The site on this bacterial DUF3052 domain-containing protein posed a mixed chemical problem. A binder had to satisfy backbone groups along a strand, cover valine and methionine side chains, and negotiate a rim where basic and acidic residues lay side by side. All structures and outcomes described here were predicted by computation, and none was checked by experiment.

The target sequence: MSAIFKKLNLKHESAVLVLNAPASFEPELAALAGPQILRRLDEANSPEFVLAFVTRLTEVEALSAQLLGRLEGDAKLWFAYPKQSSKRLSCDFHRDTGWQALAAAGFESVRMVAIDEDWSALRFRKSAYVKTAKA

The starting design, a 71-residue minibinder: QPPRVTEKEAEQAAEEISEGYDHPDVLERRKWEEVGGKRRLVVRFYFPDGDVVTHIFEQVGDLWVHIVRKQ

The predicted pose of the binder on its target:
């Protein structure tokens, strides 16, 4: 299994939904064996694993409106966004304040990983699945 | 001893710490706080075995200090 998809916690899922993948990520998708790779929302009714690339707040909002209600259980949801350190890409939202649409839908951010020098990915889970450590 | 210069540099250091943890099941909680008029960034990592590591980037005057606590 790809080192990147291991970091994204891909395990037993039979399909991955990948939205807005940049050209730089296509080799990782071509190398991924096992799961079916889906590229559009209309190809997946209840996706178990989603990786969505975004650079604009409006994209976060639009995808949240279209996708979050389809997720059942503790589906794995990642949003990839440009790093502050990227010299090639810009991001029009801050990683600490840009996710209000997900918060409003009952999701919390739970993990950040690096994809490469230009992209970070942030995982979201429904709050019901997030165990809070004691105070 | 780089972590004490600016807020942006403290944020970058926090991201590098997150990138350094390679366990797929780590729960990460990140929160900005203000205590006594001073800002701090708290990043807490919860491991599957129950260990908790807390990284605090705290404003002290014009600089930021990195504190690590383990539980």
């Amino acid at each position: 299994m790809s080192a990147i998809f291991k970091k994204l916690n891909l395990k037993h899922e039979s399909a991955v939904l990948v939205l807005n993948a940049p050209a730089s990520f296509e080799p990782e998708l071509a190398a991924l064996a096992g799961p079916q790779i889906l590229r559009r929302l209309d190809e997946a009714n209840s996706p178990e694993f989603v990786l969505a690339f975004v650079t604009r707040l409006t994209e976060v909002e639009a995808l949240s409106a279209q996708l979050l209600g389809r997720l059942e259980g503790d589906a794995k949801l990642w949003f990839a966004y440009p790093k502050q350190s990227s010299k090639r890409l810009s991001c029009d939202f801050h990683r600490d304040t840009g996710w209000q649409a997900l918060a409003a839908a009952g999701f919390e951010s739970v993990r950040m990983v690096a994809i490469d020098e230009d992209w970070s990915a942030l995982r979201f889970r429904k709050s019901a699945y997030v165990k809070t450590a004691k105070a | 001893q780089p972590p004490r210069v600016t807020e942006k540099e403290a944020e970058q250091a926090a991201e590098e710490i997150s990138e350094g943890y390679d366990h797929p099941d780590v729960l990460e909680r990140r929160k900005w706080e203000e205590v006594g008029g001073k800002r701090r960034l708290v990043v807490r990592f919860y491991f599957p075995d129950g260990d908790v590591v807390t990284h605090i980037f705290e404003q002290v005057g014009d600089l930021w200090v990195h504190i690590v606590r383990k539980q």

The first step combined E11→R/E19→D/E28→A/R29→E. On the binder's first helix, E11 had hydrogen-bonded to target H94 and E19 had paired with target K83. On its first strand, E28 had engaged target R111 and the neighbouring backbone, and R29 had paired with target E108. Once these replacements were introduced, the design became a far weaker binder in the prediction, with no reliable placement on the target. Disrupted salt bridges were a plausible cause, but no single replacement could be blamed. The starting design remained the baseline, the best design so far.

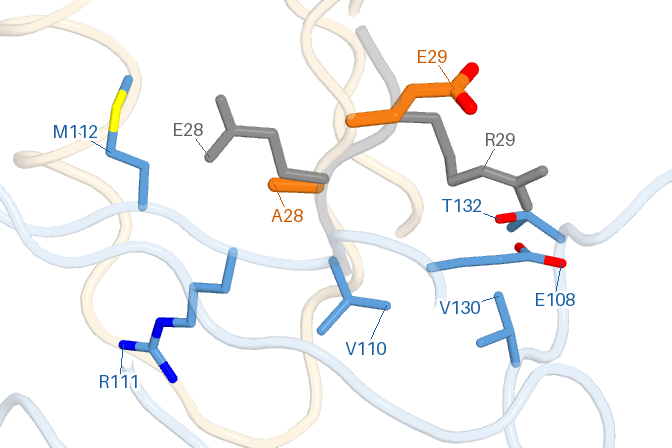
E28→A/R29→E near target E108, V110 and R111, with old side chains in gray, new ones in orange and target residues in blue. Throughout, dashed lines are the polar contacts of just the one model drawn; only those that persist from model to model count as bonds in the text.

Next, E15→D shortened a helix residue that had rested against target M112. Relative to the baseline, predicted binding deteriorated sharply, and the binder's position became uncertain. The charge was unchanged, so reach or helix stability may have mattered, at least in this sequence background.

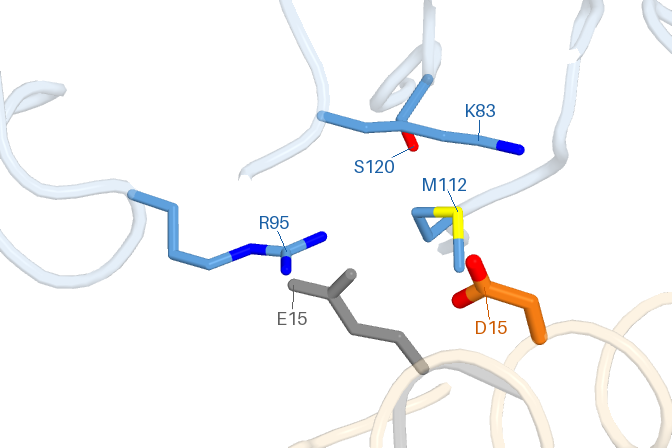
E15→D beside target K83, R95, M112 and S120.

R30→Q neutralised a residue on the binder's first strand that had formed a salt bridge with target D96 while lying against the like-charged target R95. The binder bearing it was predicted to stick far worse than the baseline. No trustworthy complex emerged, but the attraction to D96 had probably outweighed any repulsion from R95.

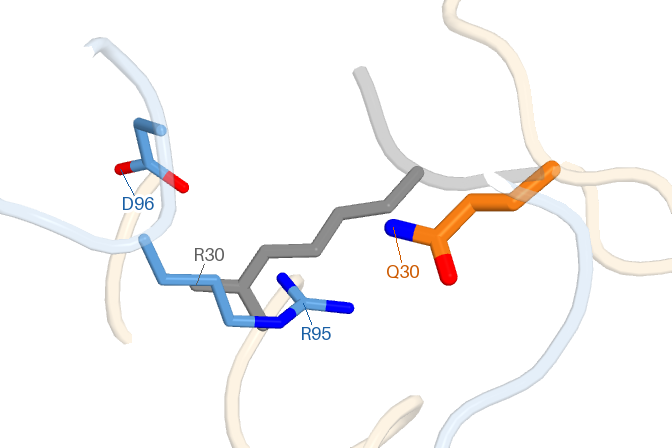
R30→Q beside target R95 and D96.

D22→E lengthened a binder loop residue that had only grazed target R111. With it, the binder was predicted to hold the target far less firmly, and it could not be placed with confidence. So marginal a contact did not explain so large a loss.

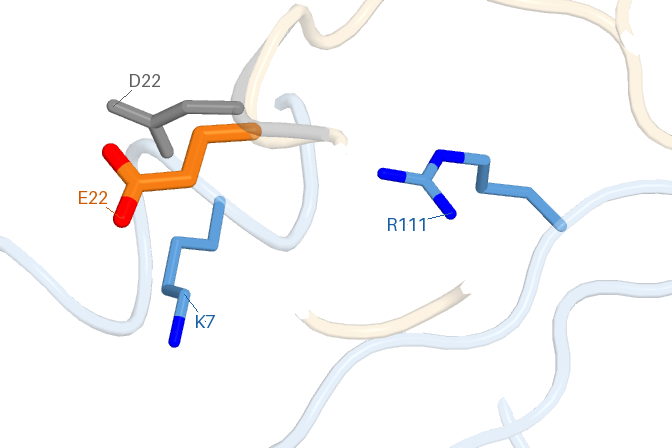
D22→E near target K7 and R111.

E11→R was then made alone. The binder's glutamate had hydrogen-bonded to target H94 but also sat near another acid, target D96. For this variant, the computed strength of binding grew, and it became the baseline. The arginine formed a salt bridge with D96, so turning repulsion into attraction was the likely benefit. Elsewhere, binder E28 gained a salt bridge with target R95 and binder P24 a backbone hydrogen bond to target N9, although the binder's first strand lost some packing.

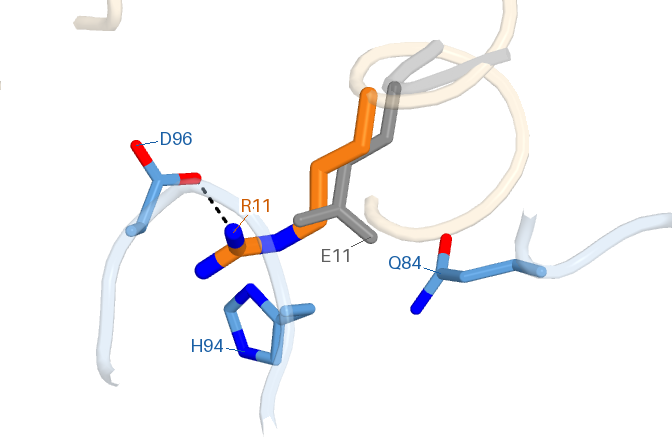
E11→R among target Q84, H94 and D96.

E15→D was tried again, now with R11 one helical turn away, shortening the same side chain against target M112. Once it was introduced here, the design became a far tighter binder in the model and was carried forward. D15 still touched M112, and binder R11, Q12 and E19 gained packing against target H94, Q84 and V113, respectively, while binder S18 left M112. Perhaps the shorter side chain let the helix settle differently once the repulsion at position 11 was gone. Whatever the mechanism, the same replacement had opposite effects in backgrounds that differed by one residue.

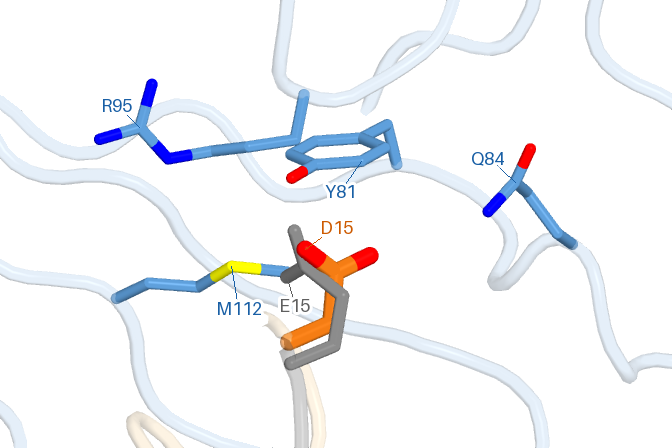
E15→D among target Y81, Q84, R95 and M112.

In the binder's loop, D25→E extended an aspartate that had hydrogen-bonded to target N9 and paired with target K11. Against the new baseline, modelled binding deteriorated severely. The glutamate scarcely met either partner, and the hydrogen bond from binder P24 to N9 also disappeared. This spot apparently needed the carboxylate at a particular distance from the backbone.

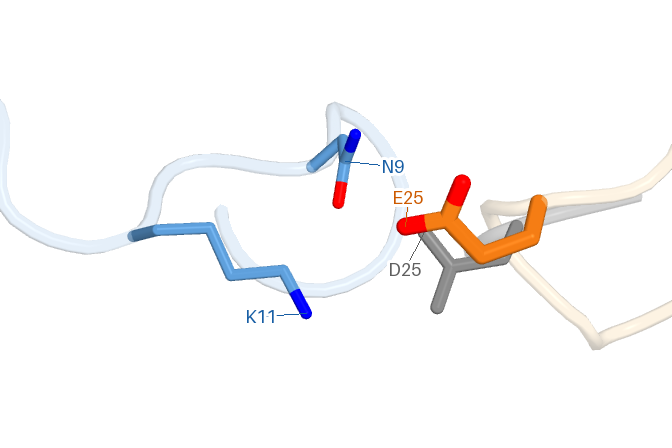
D25→E beside target N9 and K11.

D25→P put a ring in place of that same link to target N9 and K11. The binder bearing proline was expected to stick far worse than the baseline, and it had no well-defined bound position. Proline could supply neither side-chain interaction and may also have distorted the loop.

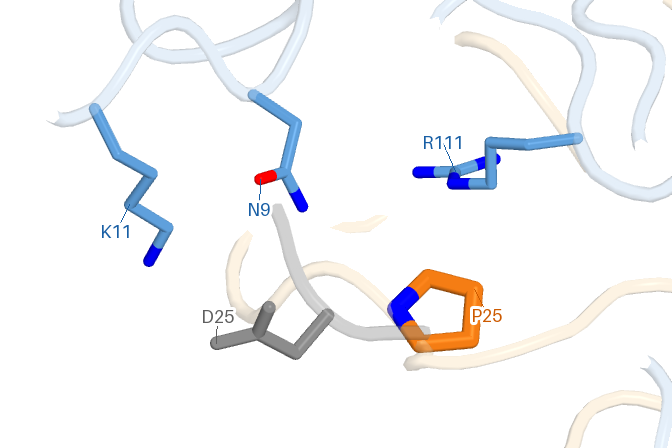
D25→P laid onto the earlier design's pose, near target N9, K11 and R111.

The next step was D15→Y/P24→E/V26→A/R30→K. In that order, the old binder residues had touched target M112, N9, R111 and the R95/D96 pair. With these replacements, the binder held the target far less firmly in the prediction, and no dependable arrangement was found. Added bulk on the helix, a looser loop or the shorter basic side chain could each have contributed.

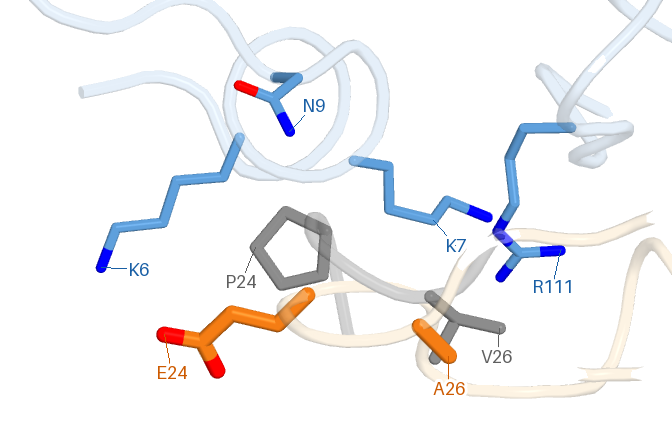
P24→E/V26→A laid onto the earlier design's pose, near target K6, K7, N9 and R111.

E19→Q removed the charge from a helix residue that had paired with target K83, hydrogen-bonded to target S120 and lain across target M112, V113 and A114. For this variant, the predicted strength of binding persisted at about the same level, and the baseline stayed. Glutamine lost the salt bridge but kept the rest, suggesting that length and hydrogen bonding mattered more here than charge.

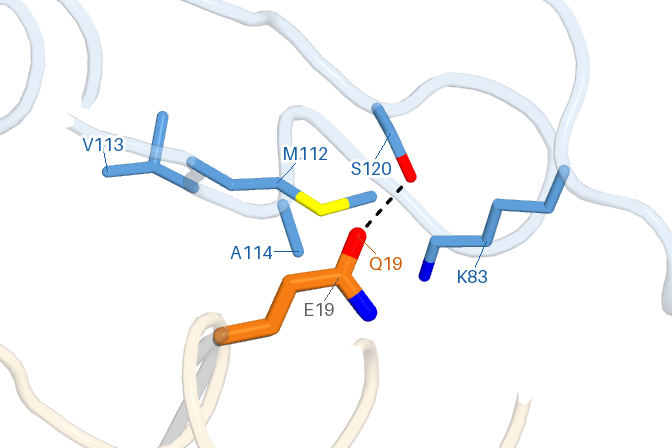
E19→Q among target K83, M112, V113, A114 and S120.

E28→K reversed a charge on the binder's first strand. The glutamate had bridged target R95 and R111, hydrogen-bonded to the backbone of target M112, and paired its own backbone with target V110. Once lysine was introduced, the design became a far weaker predicted binder. It docked differently, with K28 making a backbone hydrogen bond to target D96. A positive charge between the arginines had probably made the original arrangement untenable.

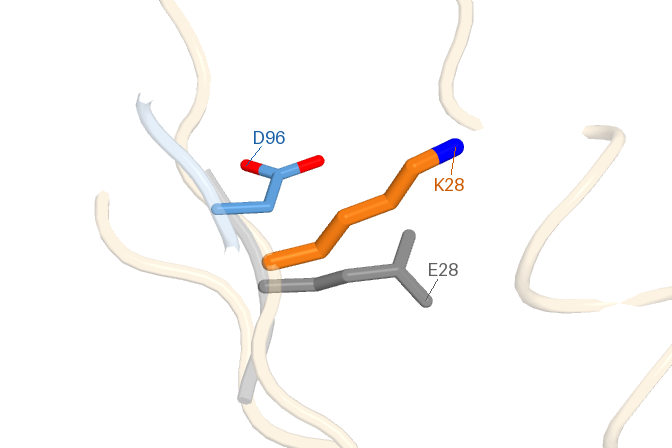
E28→K near target D96, with the old binder laid onto the new pose.

Next door, L27→E put an acid where the binder's leucine had leaned on target V110. Relative to the baseline, computed binding was essentially unchanged, and the replacement was not kept. The glutamate found a salt bridge with target R125, which may have offset the lost hydrophobic contact.

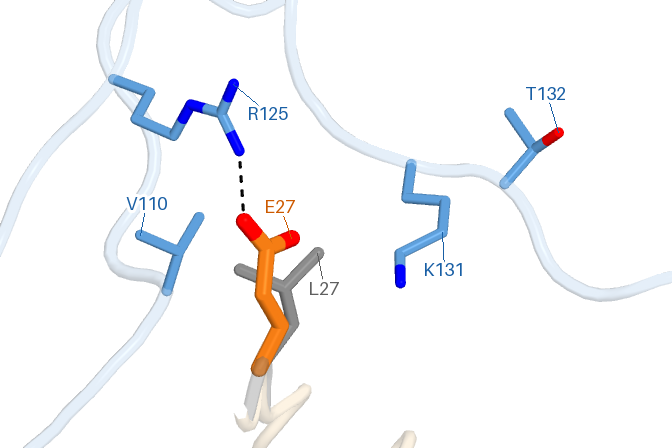
L27→E among target V110, R125, K131 and T132.

L27→W instead enlarged the side chain facing target V110. The binder bearing tryptophan was predicted to stick about as well as the baseline, so leucine stayed. The ring only brushed V110, which suggested that close packing there was dispensable.

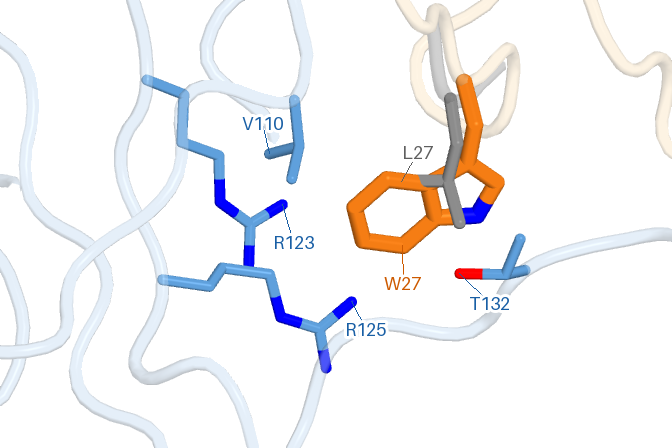
L27→W among target V110, R123, R125 and T132.

R30→Y placed an aromatic ring where the binder's arginine had lain on target R95 and paired with target D96. With it, the modelled binder held the target less firmly. Tyrosine packed against both residues but could not form the salt bridge. Binder R11 and D15 picked up salt bridges to D96 and R95, respectively, while binder D25 lost its own to target K11. As with glutamine, losing the positive charge at position 30 seemed costly.

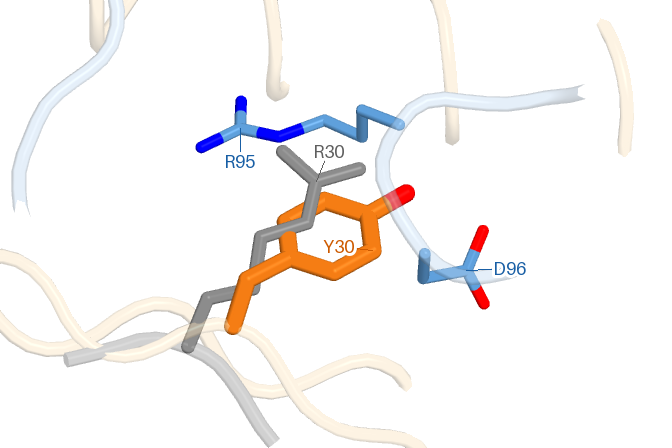
R30→Y beside target R95 and D96.

R11→N shortened and neutralised the binder arginine, which in this baseline hydrogen-bonded to target Q84 and rested on target H94. For this variant, the expected strength of binding shrank greatly. Asparagine hydrogen-bonded to target D96, but binder E19 lost its contacts with target V113 and S120. Merely avoiding an acid at position 11 thus seemed insufficient. Arginine's reach or charge may have helped seat the helix even without a persistent salt bridge to D96.

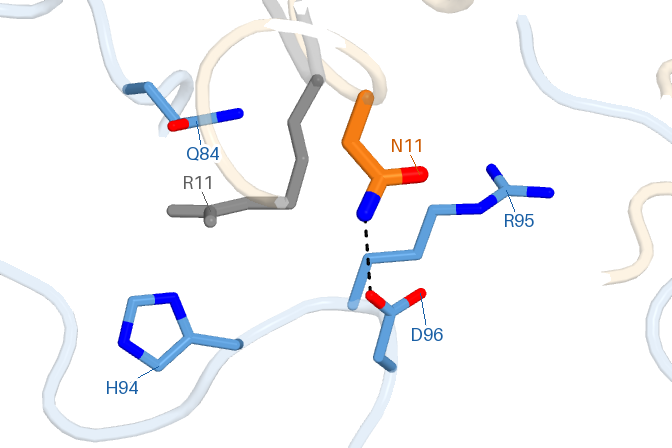
R11→N among target Q84, H94, R95 and D96.

Another step combined Y21→I/R29→K/D51→R/W64→Y. Binder Y21 had made a backbone hydrogen bond to target R111, and binder R29 had paired with target E108. D51 and W64, on the binder's third and fourth strands, had no lasting target contact. Once these were introduced, the design became a tighter binder by prediction, and all four entered the baseline. I21 and K29 preserved the old interactions, while R51 and Y64 still made no consistent contact. Binder K29 also packed against target T132, and binder L27 reached target V130 and T132, although some packing on target R111 and M112 was lost. The added coverage may have helped, but the credit could not be assigned to any one replacement.

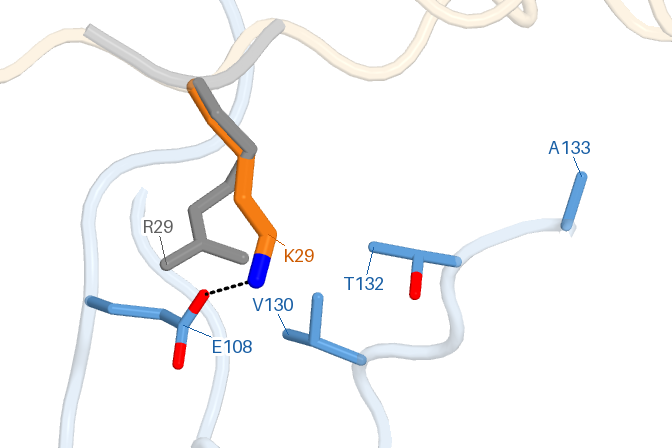
R29→K among target E108, V130, T132 and A133.

D15→N exchanged the binder's acid against target M112 for an amide of similar size. Relative to this baseline, predicted binding held roughly steady, and aspartate was retained. Asparagine made the same contact, so the charge appeared unnecessary in this background.

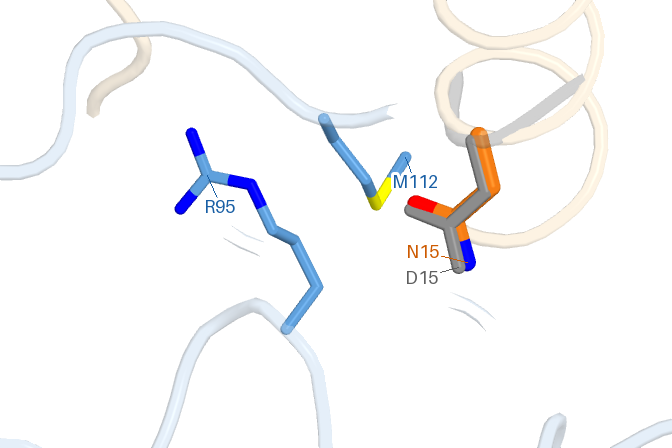
D15→N beside target R95 and M112.

L27→Q made a polar residue of the binder leucine that now touched target V110, V130 and T132. The binder bearing it stuck about as well in the model as the baseline, which was kept. Glutamine hydrogen-bonded to the backbone of target K131, while binder K29 and Y46 lost contact with T132. Position 27 again seemed able to trade one kind of contact for another.

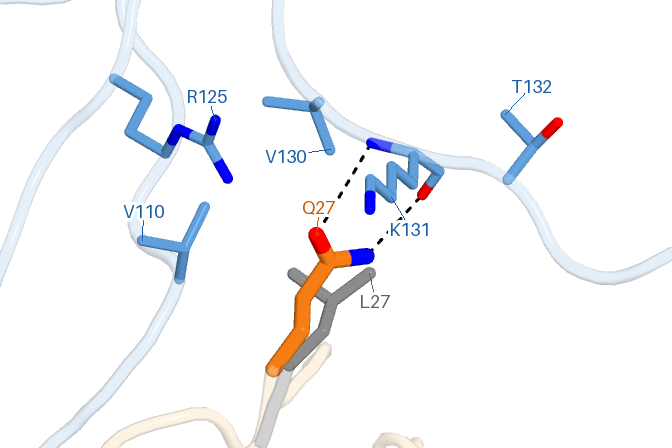
L27→Q among target V110, V130, K131 and T132.

R11→T/V26→W/E28→W/R30→K altered helix, loop and strand together. Binder R11 had rested on target H94, and V26 had skimmed target V110 and R111. Binder E28 had bridged target R95 and R111, and R30 had paired with target D96. With these replacements, the binder was computed to hold the target far less firmly. Binder T11 reached target Q84, W26 lay on R111, and K30 kept its salt bridge. W28 retained the backbone pairing, hydrogen-bonded to target S109 and packed against target V110, M112 and L122. However, the E28 salt bridges were gone, as were the backbone hydrogen bonds from binder S18 and I21 to R111. The extra packing probably could not repay these losses, though the effects of the four replacements were inseparable.

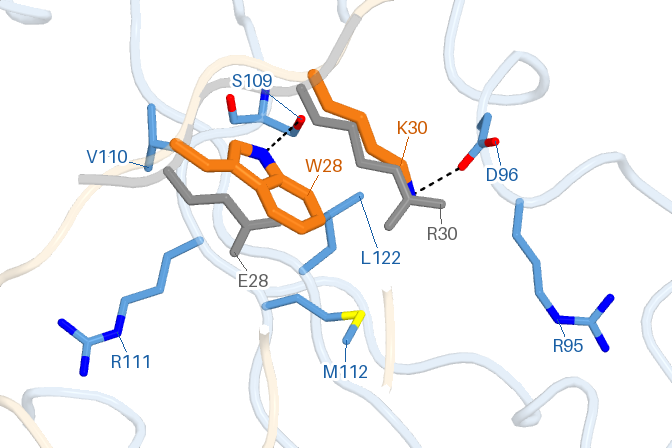
E28→W/R30→K among target R95, D96, S109, V110, R111, M112 and L122.

The best design overall carried E11→R/E15→D/Y21→I/R29→K/D51→R/W64→Y and was predicted to bind far better than the start.

Its sequence: QPPRVTEKEARQAADEISEGIDHPDVLEKRKWEEVGGKRRLVVRFYFPDGRVVTHIFEQVGDLYVHIVRKQ

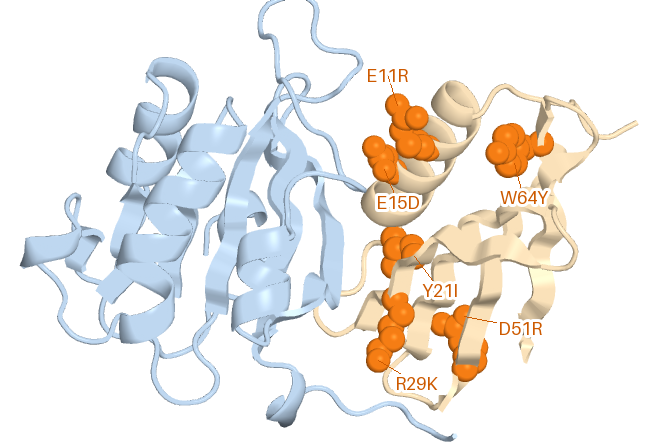
The whole final complex, with the target in pale blue, the binder in pale orange and side chains that differ from the start as orange spheres.

Taken together, the predictions favoured a binder strand that paired with the target backbone at V110 and matched the surrounding charges. On the binder, that meant glutamate at 28 for target R95 and R111, a basic residue at 29 for target E108, and arginine at 30 for target D96, which the unvaried binder W32 also contacted. In the loop, they favoured aspartate at 25 for target N9 and K11. On the helix, they favoured arginine at 11 near target H94 and, with that arginine present, a short aspartate or asparagine at 15 against target M112. Binder position 19 accepted glutamate or glutamine, and 27 tolerated aliphatic, aromatic, polar and acidic side chains. The predictions argued against an acid or a short amide at 11, a positive charge at 28, a neutral residue at 30, proline at 25, and lengthening either loop aspartate at 22 or 25.